# Side-chain choices in a minibinder against phosphopantetheine adenylyltransferase

A protein surface that mixes greasy side chains, exposed backbone and flexible lysines poses a chemical problem. A binder gains by covering the nonpolar parts, but it pays for any polar group it takes away from water and leaves without a partner. The site considered here, on an archaeal phosphopantetheine adenylyltransferase, presented that mixture across a helix, strands and loops.

Target sequence: MRVCTGGTFDPLHDGHKVLIRKAFEVAGQNGRVTIGLTSDSFATSHHYYKLLSYGERKRNLLGFLSEEGCSSSRYEIVELNDPWGPSLTEDFDAIVVSPETFKSALILNKKRKEKGLKPIKVIGIPLINAEDGKPICSTRIYKKEIDKHGKVLPKKLN

Starting binder, 91 residues: MENLEKIIEIAKKAVEVFKEFAKEKGVDPDEAEKTLNTLEFFIFNLENKIVVKQTANFFVAVIREHLEEYGDYGPLTELAKEFEEEVKKLQ

A model of the two together, with the target as the first chain:
């Protein structure tokens, strides 16, 4: 199967592990995963905090994929300047989504229908708990509420 | 499960009431939009039976977190209670 997923992947966290594992699971042993990585200009227009450069985020993502045991023959990373990238026109069997990408995937299928293309199956992921029972997400890590593994960080009392 | 439909129905009502709550309590518009997207994602996961109990627990946790941060809102608080009672039946 051909599966796509995407994101900014900064900061990288254990929730991204779930997303990536799900994409490879859906693709199957002989399938391929296309990972959309947002460009600097697109990512910056949608975030109010400082992001690592595309090159840095790509290096970190590649390292993460290596740690997860993903063979480089099983995936490709493509730069996104819009929410959809190749999924607007290419045939994918599924798109694996996080809360951040879910709405874009629904819009994607509406756009594909307008082009006379078949819809891409949308597959959600379970989120994982931080230590405090709330989901791990990039915003919470950026705010220093949790680390990338969901460990609750000490509050500043000042 | 038979009560899953009811859980989804309550969740959908909670999303609509959350819109009112967010406006009334002055939740930041960008935060409110992201929260609504997350809640709708959880409803999608429930409809597709993706880790139903965990998904339901996350849904209500988001609601409870906002009630704690921004203050009680009767209609939403009651929906959260109703939701939790139905989730218990998934055992």
């Amino acid at each position: 199967m051909r599966v796509c997923t995407g994101g900014t992947f900064d900061p990288l966290h254990d929730g991204h592990k779930v997303l990536i594992r799900k994409a490879f699971e859906v693709a199957g042993q002989n399938g391929r995963v296309t990972i959309g990585l947002t460009s600097d200009s697109f990512a910056t227009s949608h975030h109010y905090y400082k992001l690592l450069s595309y090159g840095e985020r790509k290096r970190n993502l590649l390292g993460f994929l290596s740690e997860e045991g993903c063979s480089s023959s099983r995936y490709e990373i493509v730069e996104l300047n819009d929410p959809w990238g190749p999924s607007l026109t290419e045939d994918f069997d599924a798109i694996v989504v996080s809360p951040e990408t879910f709405k874009s995937a629904l819009i994607l299928n509406k756009k594909r229908k307008e082009k006379g293309l078949k819809p891409i199956k949308v597959i959600g992921i379970p989120l994982i708990n931080a230590e405090d029972g709330k989901p791990i997400c990039s915003t919470r890590i950026y705010k220093k509420e949790i680390d990338k593994h969901g460990k609750v960080l000490p509050k500043k009392l000042n | 499960m038979e009560n899953l439909e009811k859980i989804i129905e309550i969740a959908k009502k909670a999303v609509e009431v959350f819109k009112e709550f967010a406006k009334e309590k002055g939740v930041d518009p960008d935060e409110a939009e992201k929260t609504l997207n997350t809640l709708e994602f959880f409803i999608f996961n429930l409809e597709n039976k993706i880790v139903v109990k965990q998904t339901a627990n996350f849904f209500v946790a988001v609601i409870r977190e906002h009630l704690e941060e921004y203050g009680d809102y009767g209609p939403l608080t009651e929906l959260a209670k109703e939701f939790e009672e139905e989730v218990k039946k998934l055992q």

Every effect reported below rests on a structure prediction model's rating of the interface, so structures and outcomes alike were computed rather than measured. Each step made one mutation in the running best, which at first was the starting design.

## Step 1: F41I

Binder F41, in helix 2, lay against target V97, S98, P99, F102 and G124. The F41I variant was expected to bind far less tightly than the running best. It could not be placed reliably on the target, perhaps because a short, branched isoleucine could not cover the surface that the flat ring had spanned.

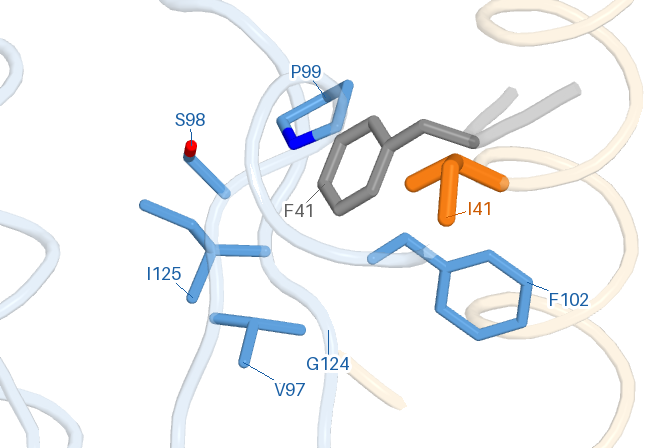
F41I beside target V97, S98, P99, F102, G124 and I125, with the old side chain gray, the new one orange and target residues blue. Here and below, any dashes link polar atoms that lie close in one sampled model; the discussion ignores those that don't recur across predictions.

## Step 2: I10M

Binder I10, in helix 1, had no consistent contact with the target. The I10M variant probably bound about as strongly, according to the prediction, and was not kept. Methionine also stayed out of the interface. A salt bridge between binder E40 and target K103 disappeared at no evident cost.

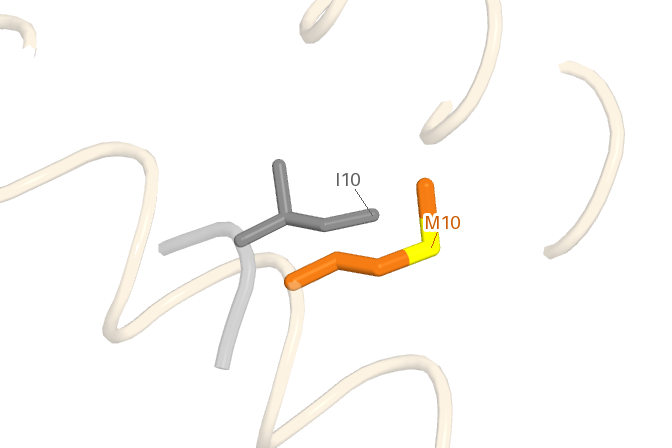
I10M, with no target residue near enough to draw.

## Step 3: I50L

Binder I50, in the loop after helix 2, rested on target G124. When it came to I50L, predicted binding stayed about where it was, and isoleucine was retained. Leucine reached both G124 and I125 of the target, while binder E40 lost its salt bridge to target K103. The two equally sized hydrophobic residues seemed to serve similarly here.

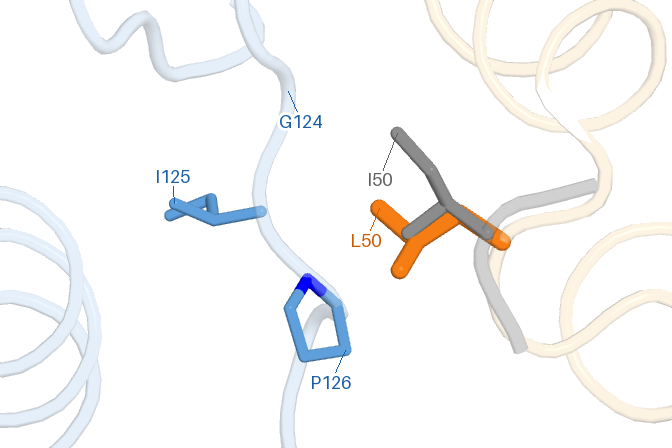
I50L beside target G124, I125 and P126.

## Step 4: V87L

Binder V87, in helix 4, made no lasting contact with the target. The V87L variant was computed to bind about as tightly as the running best and was set aside. Leucine did not engage the target either. The bridge from binder E40 to target K103 vanished again, suggesting that this ion pair contributed little.

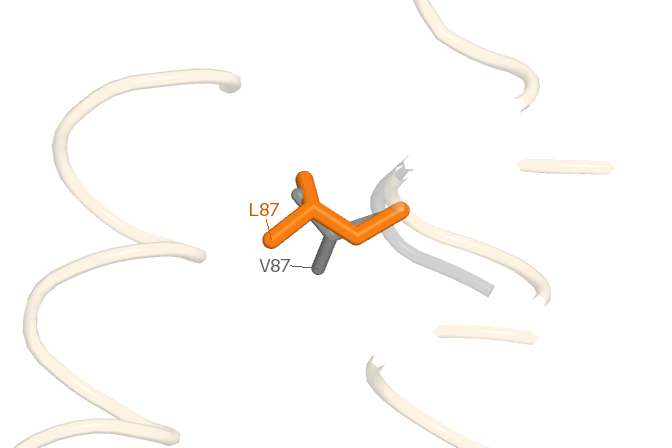
V87L, with no target residue near enough to draw.

## Step 5: F41G

This mutation removed the binder ring that covered target V97, S98, P99, F102 and G124. When F41G was introduced into the running best, predicted binding declined sharply. No dependable arrangement of the complex emerged. Glycine offers no side chain to bury and tends to loosen helices, and either could have mattered.

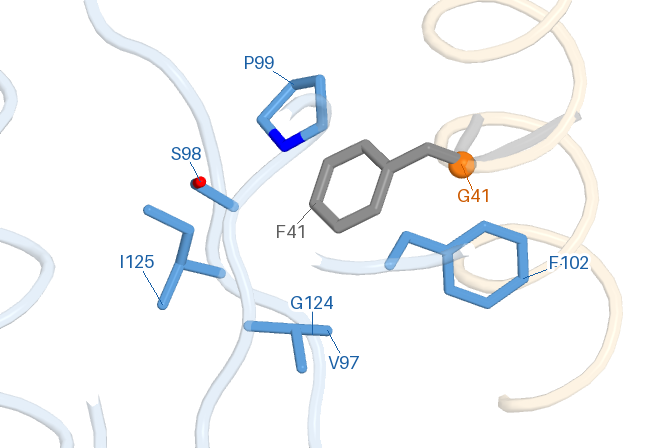
F41G laid onto the earlier design's pose, beside target V97, S98, P99, F102, G124 and I125.

## Step 6: N37Q

Binder N37, in helix 2, leaned against target K103. The N37Q variant, with the same amide on a longer arm, was expected to bind less tightly than the running best. Its position on the target was uncertain, so the contacts could not explain the loss.

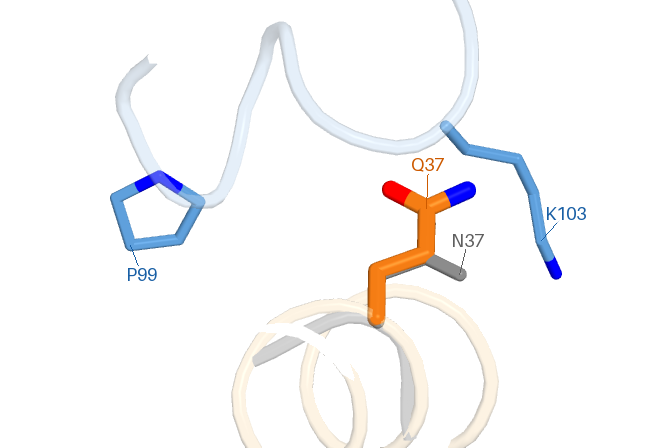
N37Q laid onto the earlier design's pose, beside target P99 and K103.

## Step 7: F41L

Leucine replaced binder F41 over the target patch around V97, P99 and F102. The F41L variant was predicted to bind less strongly, though the drop was smaller than with isoleucine or glycine. It too lacked a reliable placement. Leucine branches at the same carbon as phenylalanine and may have mimicked it in part, but hydrophobicity alone apparently could not replace the ring.

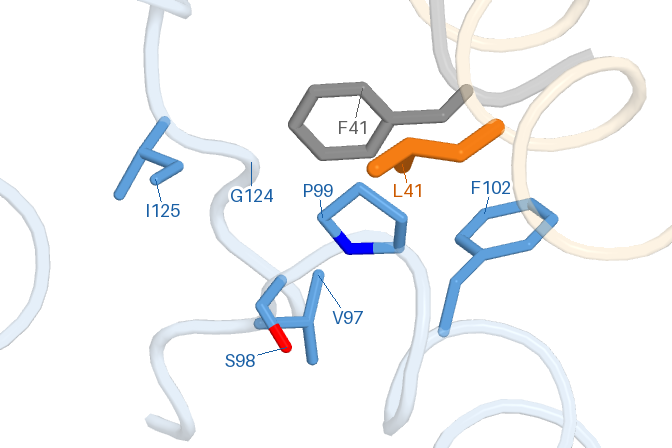
F41L beside target V97, S98, P99, F102, G124 and I125.

## Step 8: I50V

Valine trimmed one carbon from binder I50, the loop residue touching target G124. With I50V, predicted binding got better, and the variant became the running best. V50 sat against target P126 instead, while binder N45 gained contact with target G124 and binder N37 lost contact with target K103. The smaller side chain may have let this region settle more snugly than isoleucine or leucine allowed.

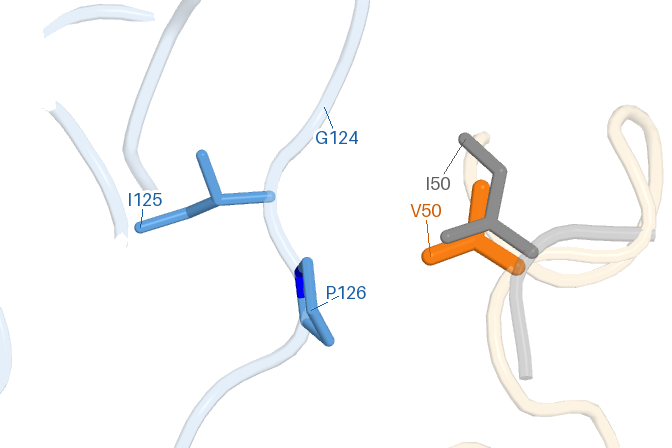
I50V beside target G124, I125 and P126.

## Step 9: F58Q

Binder F58, in helix 3, lay across target loop residues L127, N129 and P135. The F58Q variant was computed to bind far more tightly than the running best and was carried forward. Glutamine formed hydrogen bonds to the backbone of target L127 and to N129. The ring had probably covered polar groups without satisfying them, whereas an amide can both donate and accept hydrogen bonds.

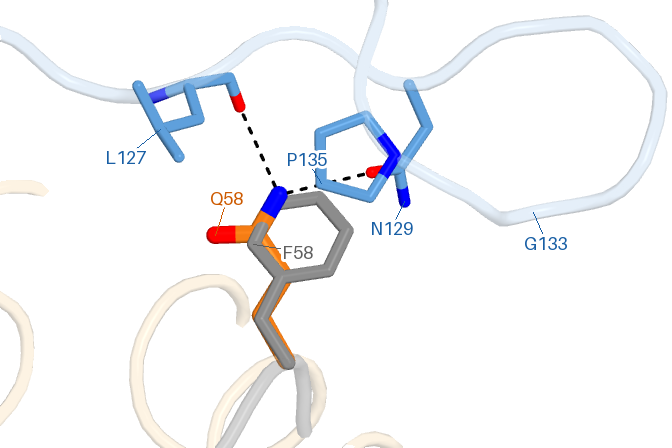
F58Q beside target L127, N129, G133 and P135.

## Step 10: Q54F

Binder Q54, a helical turn from Q58, also hydrogen-bonded to the backbone of target L127. When Q54F entered the running best, modelled binding declined. The ring met target P126, but the hydrogen bond was gone and contacts shifted along helix 2. Binder F41 and N45 both left target G124, and gains elsewhere, including a hydrogen bond from binder N37 to the target's P99 backbone, apparently did not compensate.

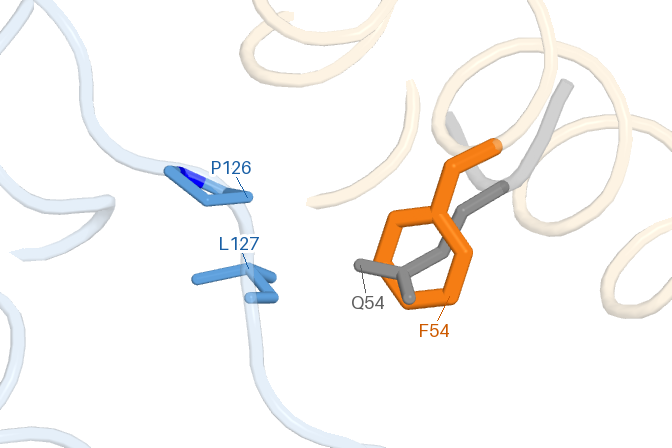
Q54F beside target P126 and L127.

## Step 11: N45L

Binder N45, in helix 2, touched target G124 and hydrogen-bonded to the backbone of I125. The N45L variant was expected to bind less tightly than the running best. Leucine touched both target residues but made no hydrogen bond, and binder F41 lost contact with target I125. Since leucine resembles asparagine in shape, the missing amide was the likely cause.

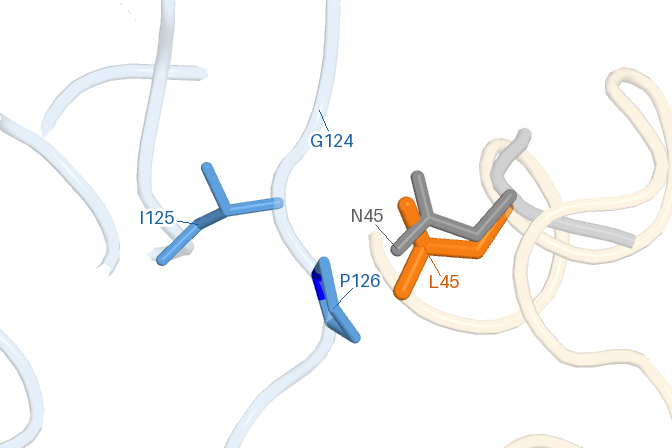
N45L beside target G124, I125 and P126.

## Step 12: N37W

In the running best, binder N37 once more lay against target K103. The N37W variant probably bound more strongly, by the prediction, and the mutation joined I50V and F58Q. Tryptophan spread over F102, K103 and L106 on the target helix. Its broad indole likely buried nonpolar surface, perhaps including the lysine's hydrocarbon stem, that neither asparagine nor glutamine could cover.

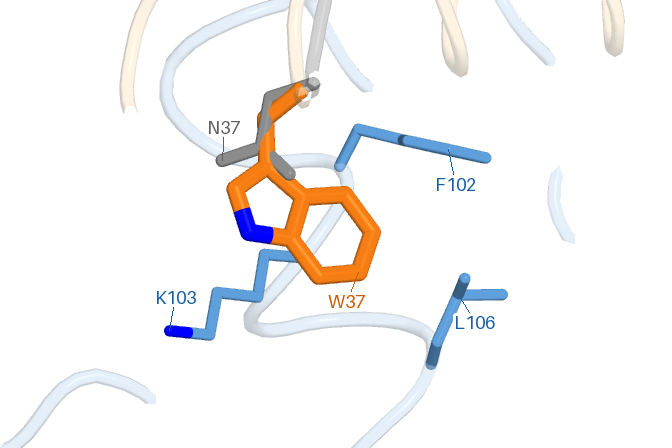
N37W beside target F102, K103 and L106.

## Step 13: Q58N

This mutation shortened binder Q58, whose amide bonded to target N129 and the L127 backbone. In the case of Q58N, predicted binding got worse. Asparagine only grazed target L127, N129 and P135, and binder F41 lost its contact with L127. The amide seemed to need glutamine's reach, since hydrogen bonds are sensitive to distance and angle.

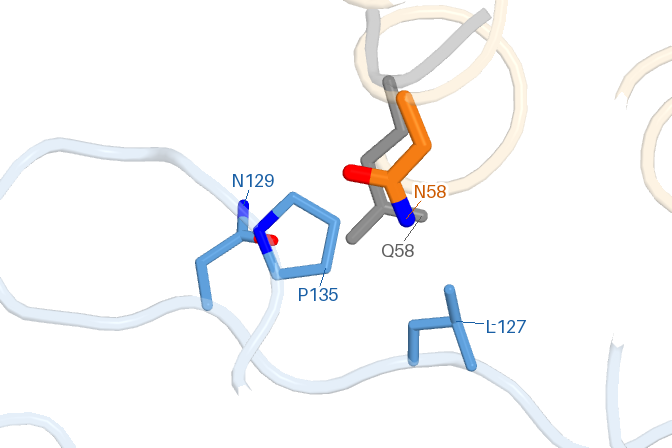
Q58N beside target L127, N129 and P135.

## Step 14: E65D

Binder E65, in helix 3, by now made only glancing contact with target K134. The E65D variant was computed to bind about as tightly as the running best and was not adopted. Aspartate did form a salt bridge with K134. Such pairs often gain little where water competes for both charges, which may have been the case here.

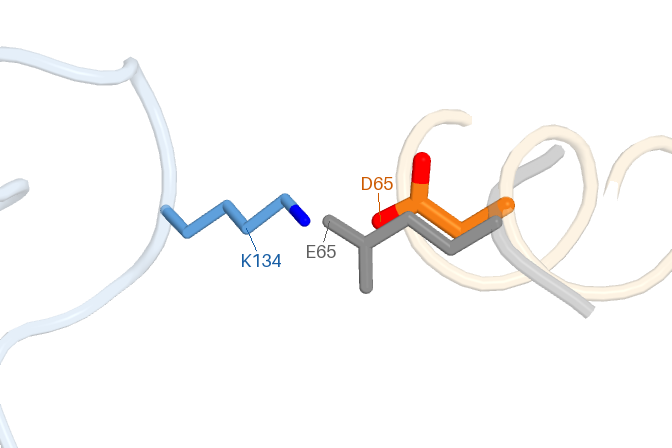
E65D beside target K134.

## Step 15: E40L

Binder E40, in helix 2, merely brushed target F102. When E40L was introduced, predicted binding fell steeply, and the binder had no trustworthy placement. So slight a contact did not explain so large a loss. Glutamate may have mattered through its overall charge or by keeping that edge of the helix polar.

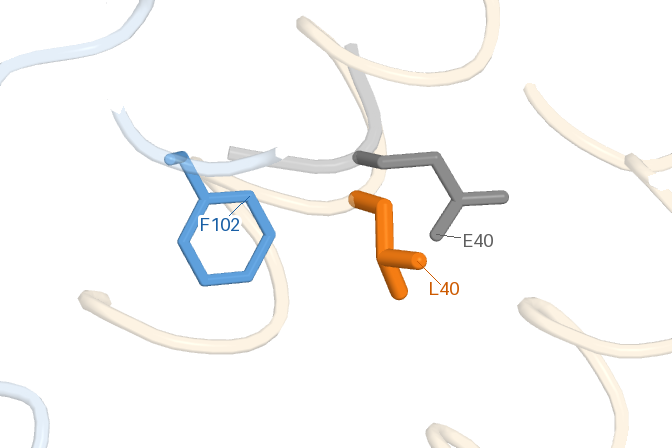
E40L beside target F102.

## Step 16: F44L

Binder F44, in helix 2, pressed against target F102 and V122. The F44L variant was expected to bind far less tightly than the running best. Leucine kept F102 but lost V122, and binder Q58 lost its hydrogen bond to target N129. Binder E40 settled against target F102 and binder N48 bonded to the target's V122 backbone, but these gains seemed a poor substitute for a ring spanning helix and strand.

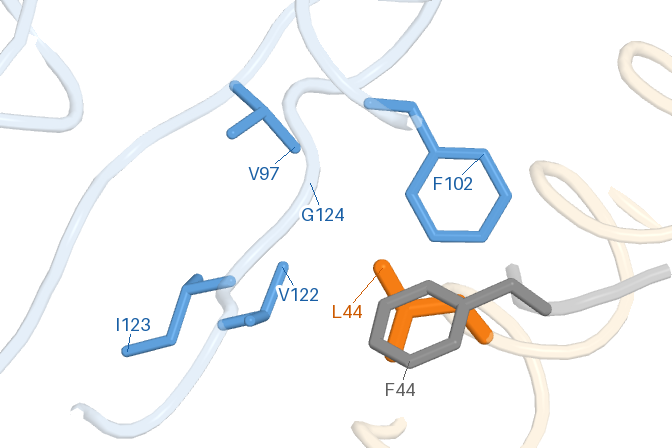
F44L beside target V97, F102, V122, I123 and G124.

## Step 17: F42E

Binder F42, in helix 2, rested on target L127. The F42E variant was predicted to bind much less strongly. Glutamate still touched L127, while binder N45 lost contact with target G124. The likely problem was chemical: a carboxylate held against leucine gives up water and receives no polar partner in return.

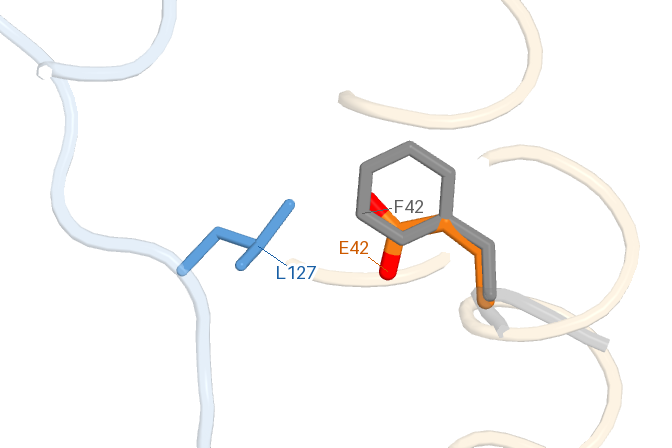
F42E beside target L127.

## Step 18: T38V

Binder T38, in helix 2, skimmed target P99. As for T38V, predicted binding held steady, and threonine stayed. Valine, which has a methyl in place of threonine's hydroxyl, touched P99 just as lightly, suggesting that neither group did much at the interface.

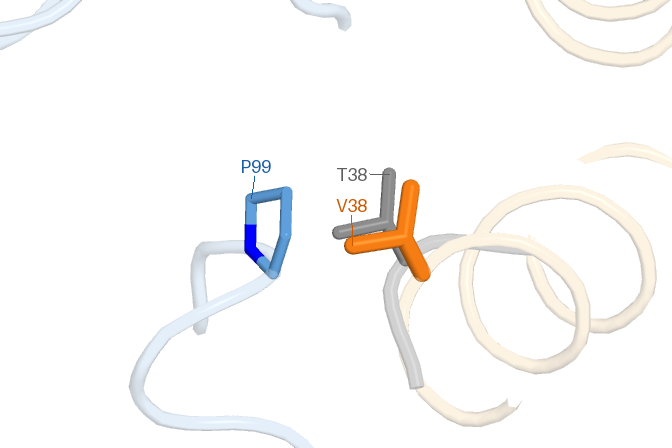
T38V beside target P99.

## The resulting design

The overall best carried N37W, I50V and F58Q. It was predicted to bind far more tightly than the starting design, and its interface was modelled with confidence.

Final sequence: MENLEKIIEIAKKAVEVFKEFAKEKGVDPDEAEKTLWTLEFFIFNLENKVVVKQTANQFVAVIREHLEEYGDYGPLTELAKEFEEEVKKLQ

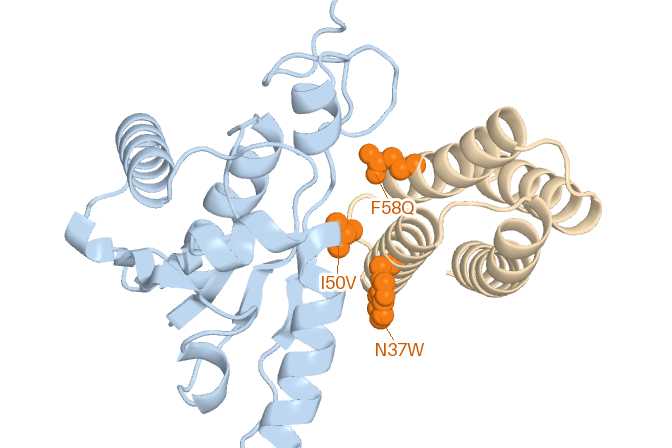
The whole final complex, with the target pale blue, the binder pale orange and side chains that differ from the start as orange spheres.

## What this target wants from a binder

The predictions favored an aromatic face on binder helix 2. F41 covered the central target patch from V97 and F102 across to L127, F44 spanned target F102 and V122, F42 met target L127, and W37 lay over target F102, K103 and L106. A small hydrophobic valine was preferred at binder position 50, joining V51 against target P126.

Along the target loop, the predictions favored amides of suitable length: binder N45 for the I125 backbone, Q54 for the L127 backbone, and Q58 for that backbone and N129. Binder E33 paired with target K103 in the final model, though its contribution was never isolated. An added salt bridge at binder position 65 made little predicted difference, as did conservative mutations at 10, 38 and 87.

The predictions argued against smaller nonaromatic residues at binder positions 41 and 44, a negative charge at 42, glutamine at 37 and leucine in place of E40. They also disfavored shortening Q58 or putting hydrophobic side chains at 45, 54 and 58, where the target's backbone offered hydrogen bonds.